User: The target is a flavin reductase like domain-containing protein from Actinomycetota: MIDPVLKRSLGQMIKGVEVVGAHHEGVSRAFCSHWVTQVSFEEPIVMSSVSPKHDTYPLMVASGQFSVSILAGDQVDVGQYFSYPGRKFRYIADEYLDELPGSRLPVVRNCIAWLRCEIFQQMTMVDHELLFARVVEVGPGRLKEPPLLYSSRLGWRITGDKAREPGTSVRDALLERLAAAGFDAGPDDDGDDA

The starting nanobody is: ELQLVESGGGLVQAGGSLTVSCAASGRTISNFFMAWSRQAPGKERELVAGILSGDYAIYADTVKGRFTISRDNAKNTLYLQMNSLKPEDTAMYYCAAYSLSRTEGNGLLEYWGQGTQVTVSG

The predicted pose of the binder on its target:
């Protein structure tokens, strides 16, 4: 039994909204995912967590690659369309998708940007498969548009507000607190880790 | 090391049925995404059907409702039951196995058989 407090707490995690697509030998499928994330700085590595019940998953396996289309805040209809398991709506997906030359991967028309990702490793995580991939190609689109966001508590969201008031510095305030407490901050040693 | 050998192809009249089989050796097929693909002369190879471990199968739109993929892990064999065959189903049918690496390296492992010919007349 899932603890209601745990479920509510997890539901506050804000996630991106991406459409993950795959193509293999003339068959294309795509789904809306909230479980794609960048996991490395030195190499452009992303992870996609995917249920093997999605029609897209076996095509990701068979081709060894997938696309990621980053949705803009004005693309809730696209996110909603690809969130429903796609058999009823498969044939109208062409309205939303372009096909990449060469790979034939489906990508969302007019998205913020799309990524072509080549899988190098898979891990099973209970009811999902974690697919680790290098980004090997990017198609920029509407890069200045605010991205679409999601959480199970808040639903579809876009960001437009800054969290920090203009003209304030969290770093300066923290350094002031350290000095008042008698700590020498020392040489500026970038102790933060990404 | 995984080896795949197709069999069961042949000549069949339109509207008829045929089962093709893929016998695997060297490794078990239980951990692979197993698939049938086909290629007609002058055309690109296309996915016909695939099956993951368990019950989940996917089909190309052109064969859905007419073809059924299945596997027997104990016999290490993959099957494709083809019903209501049409002349456009005429092709060389290939068995394929796909897996992704569980360790860093080349991500995709794929294996292919030599194919079995299916010809639909009429």
């Amino acid at each position: 039994m899932i603890d209601p407090v745990l479920k509510r707490s997890l539901g506050q995690m804000i996630k991106g909204v991406e459409v993950v697509g795959a193509h293999h030998e003339g068959v294309s499928r795509a789904f809306c995912s909230h479980w794609v994330t960048q996991v490395s700085f030195e190499e452009p590595i992303v992870m996609s967590s995917v249920s093997p019940k999605h029609d897209t998953y076996p095509l990701m396996v068979a081709s060894g690659q997938f696309s990621v289309s980053i949705l803009a805040g004005d693309q809730v209809d696209v996110g909603q369309y690809f969130s429903y398991p796609g058999r009823k709506f498969r044939y109208i997906a062409d309205e939303y998708l372009d096909e990449l030359p060469g790979s034939r991967l489906p990508v969302v028309r007019n998205c913020i940007a799309w990524l072509r990702c080549e899988i190098f490793q898979q891990m099973t995580m209970v009811d999902h498969e974690l697919l680790f991939a290098r980004v090997v190609e990017v198609g920029p689109g509407r890069l200045k548009e605010p991205p679409l966001l999601y959480s199970s508590r808040l639903g579809w969201r876009i960001t437009g507000d800054k969290a920090r008031e203009p003209g304030t510095s969290v770093r300066d305030a923290l350094l002031e607190r350290l000095a008042a407490a008698g700590f020498d901050a020392g040489p500026d040693d970038d102790g933060d880790d990404a | 090391e995984l080896q795949l050998v197709e069999s069961g192809g042949g000549l069949v009249q339109a509207g008829g049925s045929l089962t093709v089989s893929c016998a695997a050796s060297g490794r078990t097929i239980s951990n692979f995404f197993m698939a049938w693909s086909r290629q007609a002369p002058g055309k690109e190879r296309e996915l016909v059907a695939g099956i993951l471990s368990g019950d989940y199968a996917i089909y190309a739109d052109t064969v859905k409702g007419r073809f059924t993929i299945s596997r027997d892990n104990a016999k290490n064999t993959l099957y494709l039951q083809m019903n209501s065959l049409k002349p456009e189903d005429t092709a060389m049918y290939y068995c394929a196995a796909y897996s992704l690496s569980r360790t860093e390296g080349n991500g995709l492992l794929e294996y292919w058989g030599q194919g079995t010919q299916v010809t639909v007349s009429g």

Where do they meet?

Model: The nanobody's CDR1 and CDR2 loops cover the helix around target Pro58, CDR3 follows the strand around target Gln122, and the framework meets target Glu25. All structures and binding effects here come from computation rather than measurement. Numbering is sequential along each chain, and residues are the nanobody's unless marked as the target's.

User: Round one makes p.Ile58Lys, p.Thr103Gln and p.Gly107Leu. Ile58 rests against target Pro58 and Leu59; the others graze the strand. What happens?

Model: The predicted effect is strongly negative, and no reliable pose emerges. Lysine may suit that nonpolar patch poorly, but its role isn't isolated.

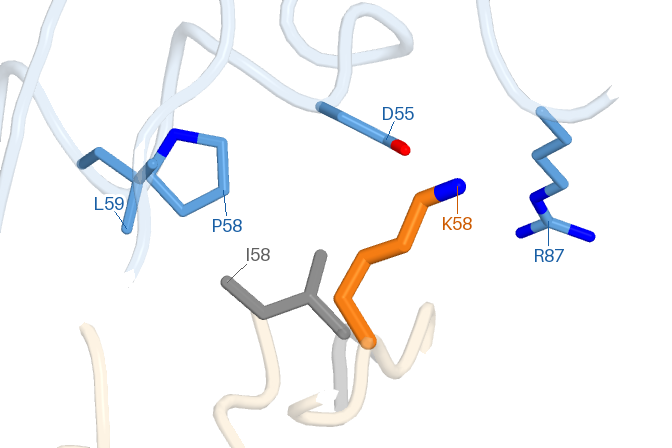
Replacement p.Ile58Lys overlaid on the earlier pose near target Pro58 and Leu59, with the old side chain gray, the new orange and target residues blue. Throughout, dashed lines are the polar contacts of just the one model drawn; some don't hold up in repeat predictions, and the text doesn't count them.

User: What about p.Ile58Leu, p.Leu100Ile, p.Glu104Arg and p.Asn106Gly? Leu100 touches target Val61, Ile119 and Gln122, Glu104 meets target Phe120 and Arg134, and Asn106 has no steady partner.

Model: The predicted effect is positive, making this the incumbent, the design that later rounds build on. Leu58 contacts target Asp55 and Leu59, and Ile100 adds target Gln121. Better packing may outweigh the lost salt bridge to target Arg134.

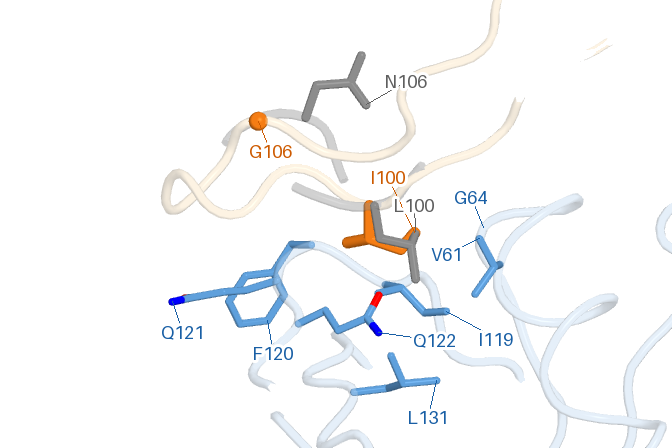
Replacements p.Leu100Ile and p.Asn106Gly near target Val61, Phe120 and Gln121.

User: And p.Phe33Trp, p.Leu58Gly and p.Thr103Phe? Phe33 lies against target Pro58 and Ala62, Leu58 against target Asp55 and Leu59, while Thr103 grazes target Phe120.

Model: Their combined predicted effect is strongly negative, with no dependable pose. Tryptophan might crowd the helix, while glycine removes a packing side chain.

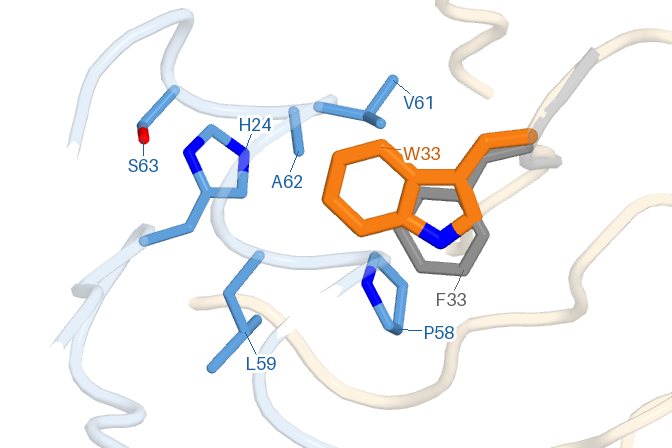
Replacement p.Phe33Trp overlaid on the earlier pose near target Pro58 and Ala62.

User: Take p.Tyr56His, p.Tyr98Met and p.Arg104Ser. The tyrosines hydrogen-bond to target Asp55 and His24 respectively; Arg104 brushes target Gln121.

Model: The predicted effect is strongly negative, and the nanobody cannot be placed confidently. Either tyrosine ring may matter.

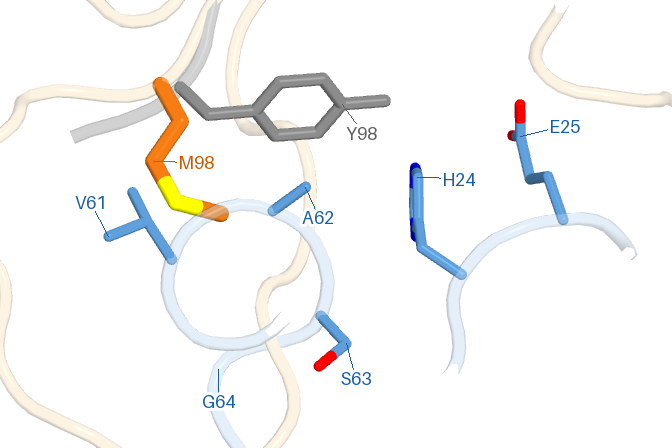
Replacement p.Tyr98Met overlaid on the earlier pose near target His24 and Ala62.

User: How about p.Tyr56His, p.Tyr98Leu, p.Gly105Val and p.Gly107Ile? Tyr98 also packs against target Val61 and Ala62, and both glycines skim target Phe120.

Model: Again the predicted effect is strongly negative. His56 still bonds to target Asp55 and Val105 packs against target Phe120, but Leu98 keeps only target Ala62. That suggests aromatic packing at 98 is valuable.

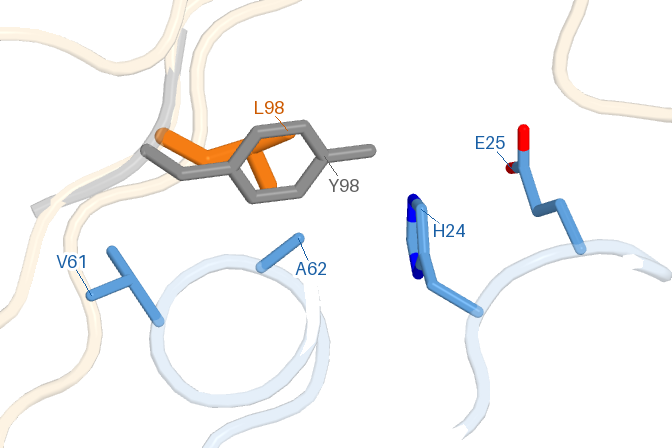
Replacement p.Tyr98Leu near target His24 and Ala62.

User: What do p.Phe33Leu and p.Glu110Lys do? Phe33 sits on target Pro58 and Ala62, and Glu110 just reaches the latter.

Model: Their predicted effect is positive, and both enter the incumbent. Leu33 adds target Val61, while Lys110 remains peripheral. Leucine may fit the helix more closely, though the charge reversal could contribute.

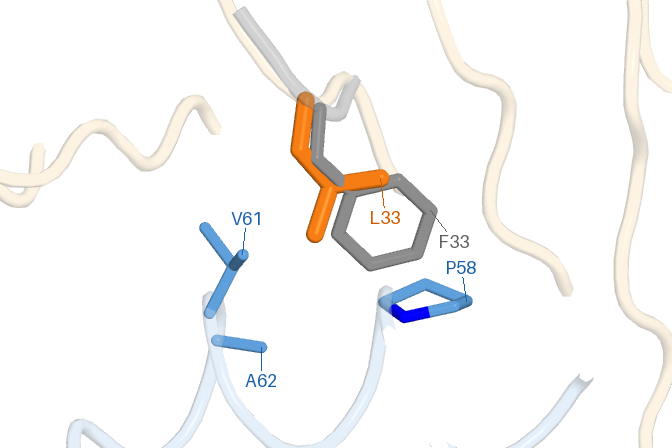
Replacement p.Phe33Leu near target Pro58, Val61 and Ala62.

User: And p.Leu58Gln with p.Thr103Asn? Leu58 now touches target Asp55, Pro58 and Leu59; Thr103 skims the strand.

Model: Here the predicted effect is negative. Gln58 hydrogen-bonds to target Asp55 but loses target Leu59, and Tyr56 and Tyr59 shed contacts. Position 58 seems to prefer a nonpolar side chain.

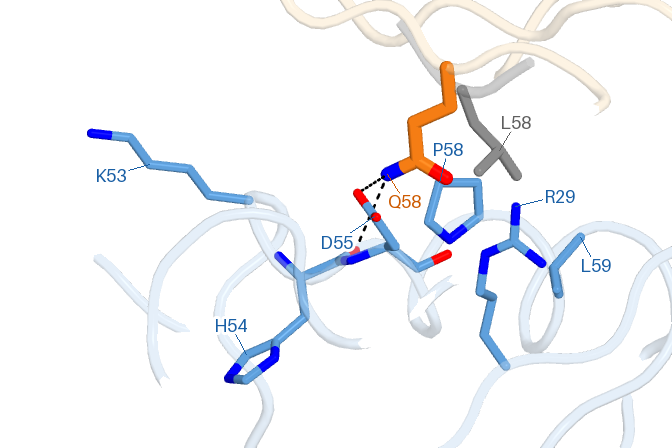
Replacement p.Leu58Gln near target Asp55, Pro58 and Leu59.

User: Consider p.Ser101Gly and p.Arg102Thr. Ser101 pairs backbones with target Gln122. Arg102 contacts target Gln121, Gln122 and Thr124, and forms a salt bridge with target Glu129.

Model: The predicted effect is about neutral, so the incumbent stays. Only the two backbone hydrogen bonds survive, suggesting that these matter more than arginine's side-chain contacts.

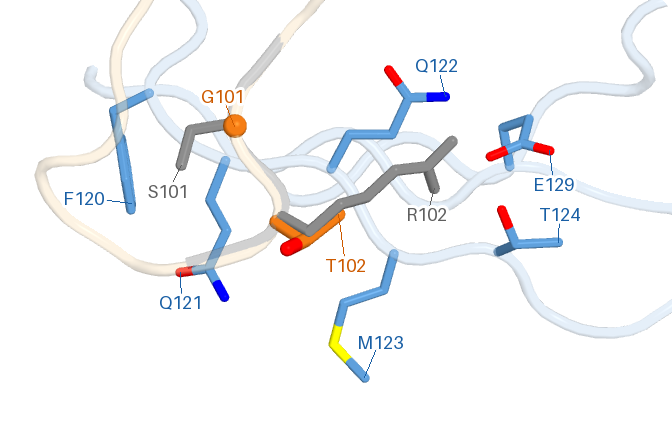
Replacements p.Arg102Thr and p.Ser101Gly near target Gln122, Thr124 and Glu129.

User: What of p.Tyr56Asn, p.Tyr59Asp, p.Gly107Met and p.Leu108Phe? Tyr56 lines target Lys53 through Asp55, Tyr59's backbone bonds to target Arg29, Gly107 grazes target Phe120, and Leu108 meets target Gly64.

Model: This round has a strongly negative predicted effect. Asn56 and Asp59 scarcely reach the target. Phe108 adds target Ala62 and Ser63, apparently too little to compensate.

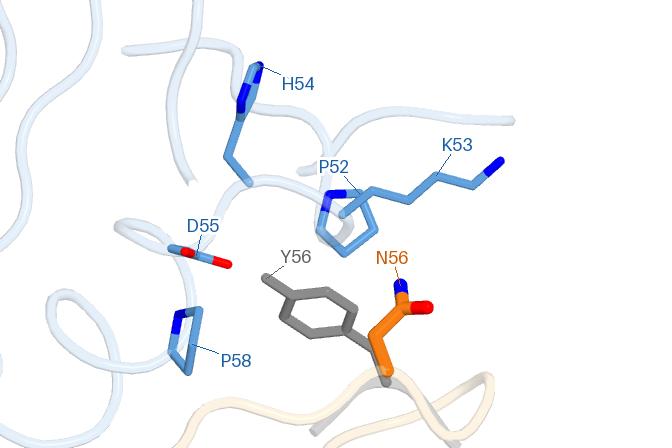
Replacement p.Tyr56Asn near target Lys53, His54 and Asp55.

User: And p.Tyr56Phe, p.Ser99Gly and p.Lys110Arg? Tyr56 hydrogen-bonds to target Asp55; the others brush target Val61 and Ala62 respectively.

Model: The predicted effect is roughly neutral, and none is kept. Phe56 packs against target Asp55, Pro58 and Arg87, and Arg110 bonds to the helix backbone. Those gains may offset losses, including Asp61's salt bridge to target Arg90 and Ser101's backbone pairing.

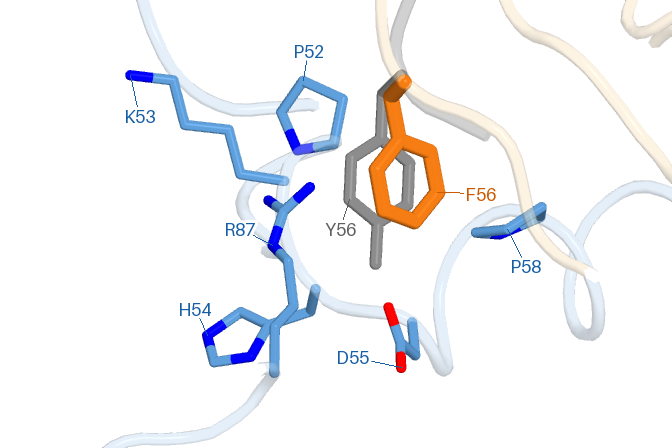
Replacement p.Tyr56Phe near target Asp55, Pro58 and Arg87.

User: How do p.Leu52Phe and p.Ile100Tyr fare? Leu52 touches target Pro52 and Tyr57; Ile100 sits between target Val61 and the strand.

Model: Together their predicted effect is negative. Phe52 adds target Pro58, but Tyr100 loses target Gln121, and Tyr56 loses contacts with target Asp55. The larger rings may displace their neighbours.

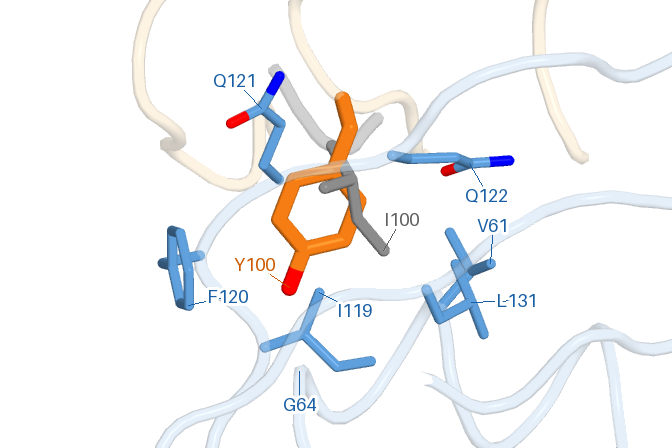
Replacement p.Ile100Tyr near target Val61, Ile119 and Gln122.

User: What about p.Asn31Thr, p.Leu52Thr and p.Gly105Thr? Only Leu52 has steady partners, target Pro52 and Tyr57.

Model: The predicted effect is positive, and all three join the incumbent. Thr52 contacts target Tyr57 and Pro58, while the others still lack steady partners. A smaller residue may fit better at 52, but the contacts don't clearly explain the gain.

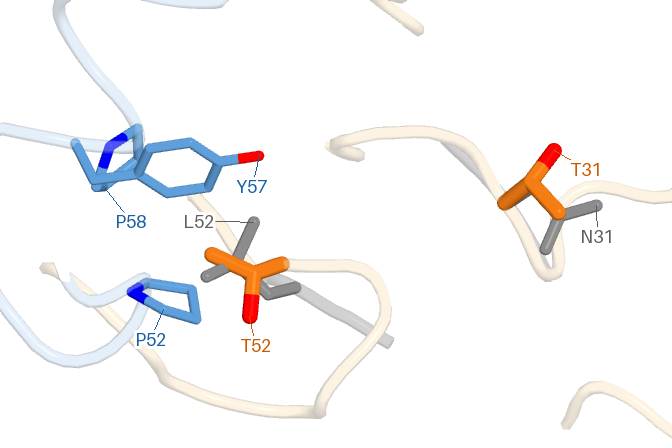
Replacements p.Leu52Thr and p.Asn31Thr, with target Pro52, Tyr57 and Pro58.

User: And p.Leu58Val with p.Arg102Ser? Leu58 covers target Asp55, Pro58 and Leu59; Arg102 still reaches target Thr124 and Glu129.

Model: With an essentially neutral predicted effect, the incumbent stands. Val58 loses target Leu59, Tyr56 sheds contacts, and Ser102 keeps only its backbone bond to target Gln121. Valine probably preserves enough nonpolar packing.

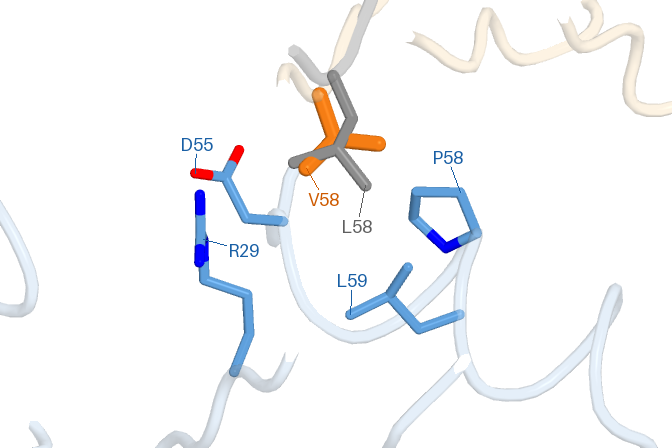
Replacement p.Leu58Val near target Asp55, Pro58 and Leu59.

User: What follows from p.Tyr56Phe, p.Tyr98Phe and p.Ser101Gly? Tyr56 hydrogen-bonds to target Lys53 and Asp55, Tyr98 to target His24, and Ser101 to target Gln122.

Model: The predicted effect is about neutral, leaving the incumbent unchanged. Both phenylalanines keep the packing without the hydrogen bonds, and Gly101 keeps the backbone pairing. The rings appear to matter more than their hydroxyls.

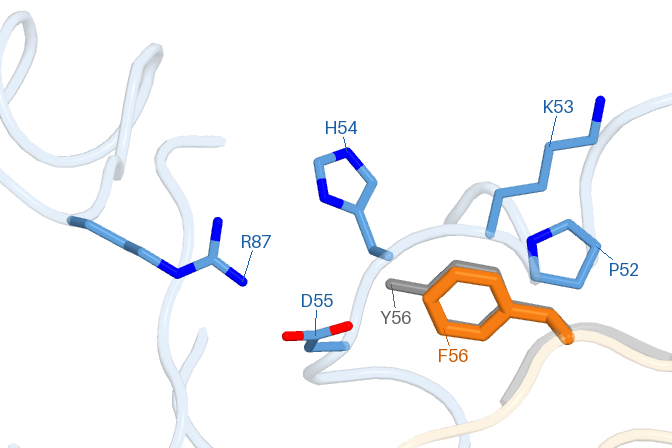
Replacement p.Tyr56Phe near target Lys53, His54 and Asp55.

User: How about p.Thr52Ile, p.Tyr59Asn, p.Tyr98Lys and p.Ile100Phe? Thr52 touches target Tyr57 and Pro58, and Tyr59's backbone bonds to target Arg29. Tyr98 rests against target His24 and Ala62, and Ile100 against target Val61 and the strand.

Model: Their predicted effect is strongly negative, and without a reliable pose there are no contacts to explain it. Lysine may be a poor substitute for the ring at 98, and phenylalanine may be too bulky at 100.

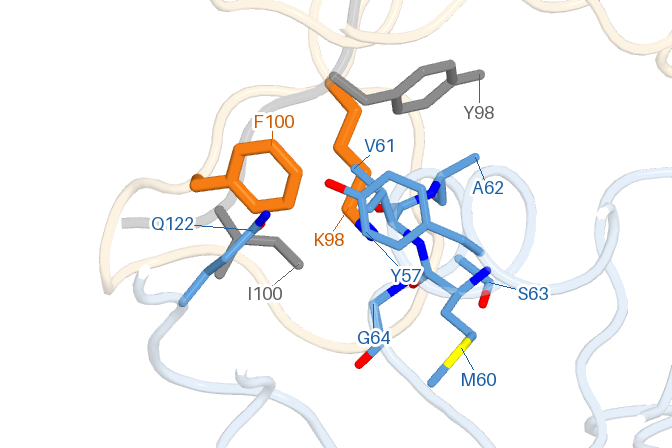
Replacements p.Ile100Phe and p.Tyr98Lys overlaid on the earlier pose near target Val61, Ala62 and Gln122.

User: Which design comes out best overall?

Model: The incumbent from round twelve, predicted to be far better than the start. It carries p.Asn31Thr, p.Phe33Leu, p.Leu52Thr, p.Ile58Leu, p.Leu100Ile, p.Glu104Arg, p.Gly105Thr, p.Asn106Gly and p.Glu110Lys.

Its sequence is: ELQLVESGGGLVQAGGSLTVSCAASGRTISTFLMAWSRQAPGKERELVAGITSGDYALYADTVKGRFTISRDNAKNTLYLQMNSLKPEDTAMYYCAAYSISRTRTGGLLKYWGQGTQVTVSG

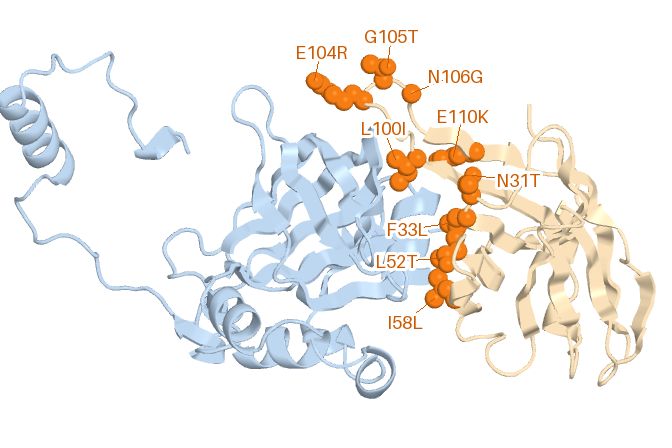
The final complex, with the target pale blue, the nanobody pale orange and changed side chains as orange spheres.

User: What does this target want from a binder?

Model: The predictions favor modestly sized side chains around the target helix: aliphatic Leu33, Leu58 and Ile100, with a compact Thr52. They favor tyrosine or phenylalanine at 56 and 98, against target Asp55 and His24 respectively. Positions 101 and 102 meet the strand through their backbones and tolerate small side chains, while framework Ser37, Arg45 and Leu47 hold target Glu25 and go untested.

Designs are predicted to fare worse with bulkier rings at 33, 52 or 100, with lysine, glutamine or glycine at 58, or without the six-membered rings at 56 and 98. Because the replacements come in groups, each preference remains an inference.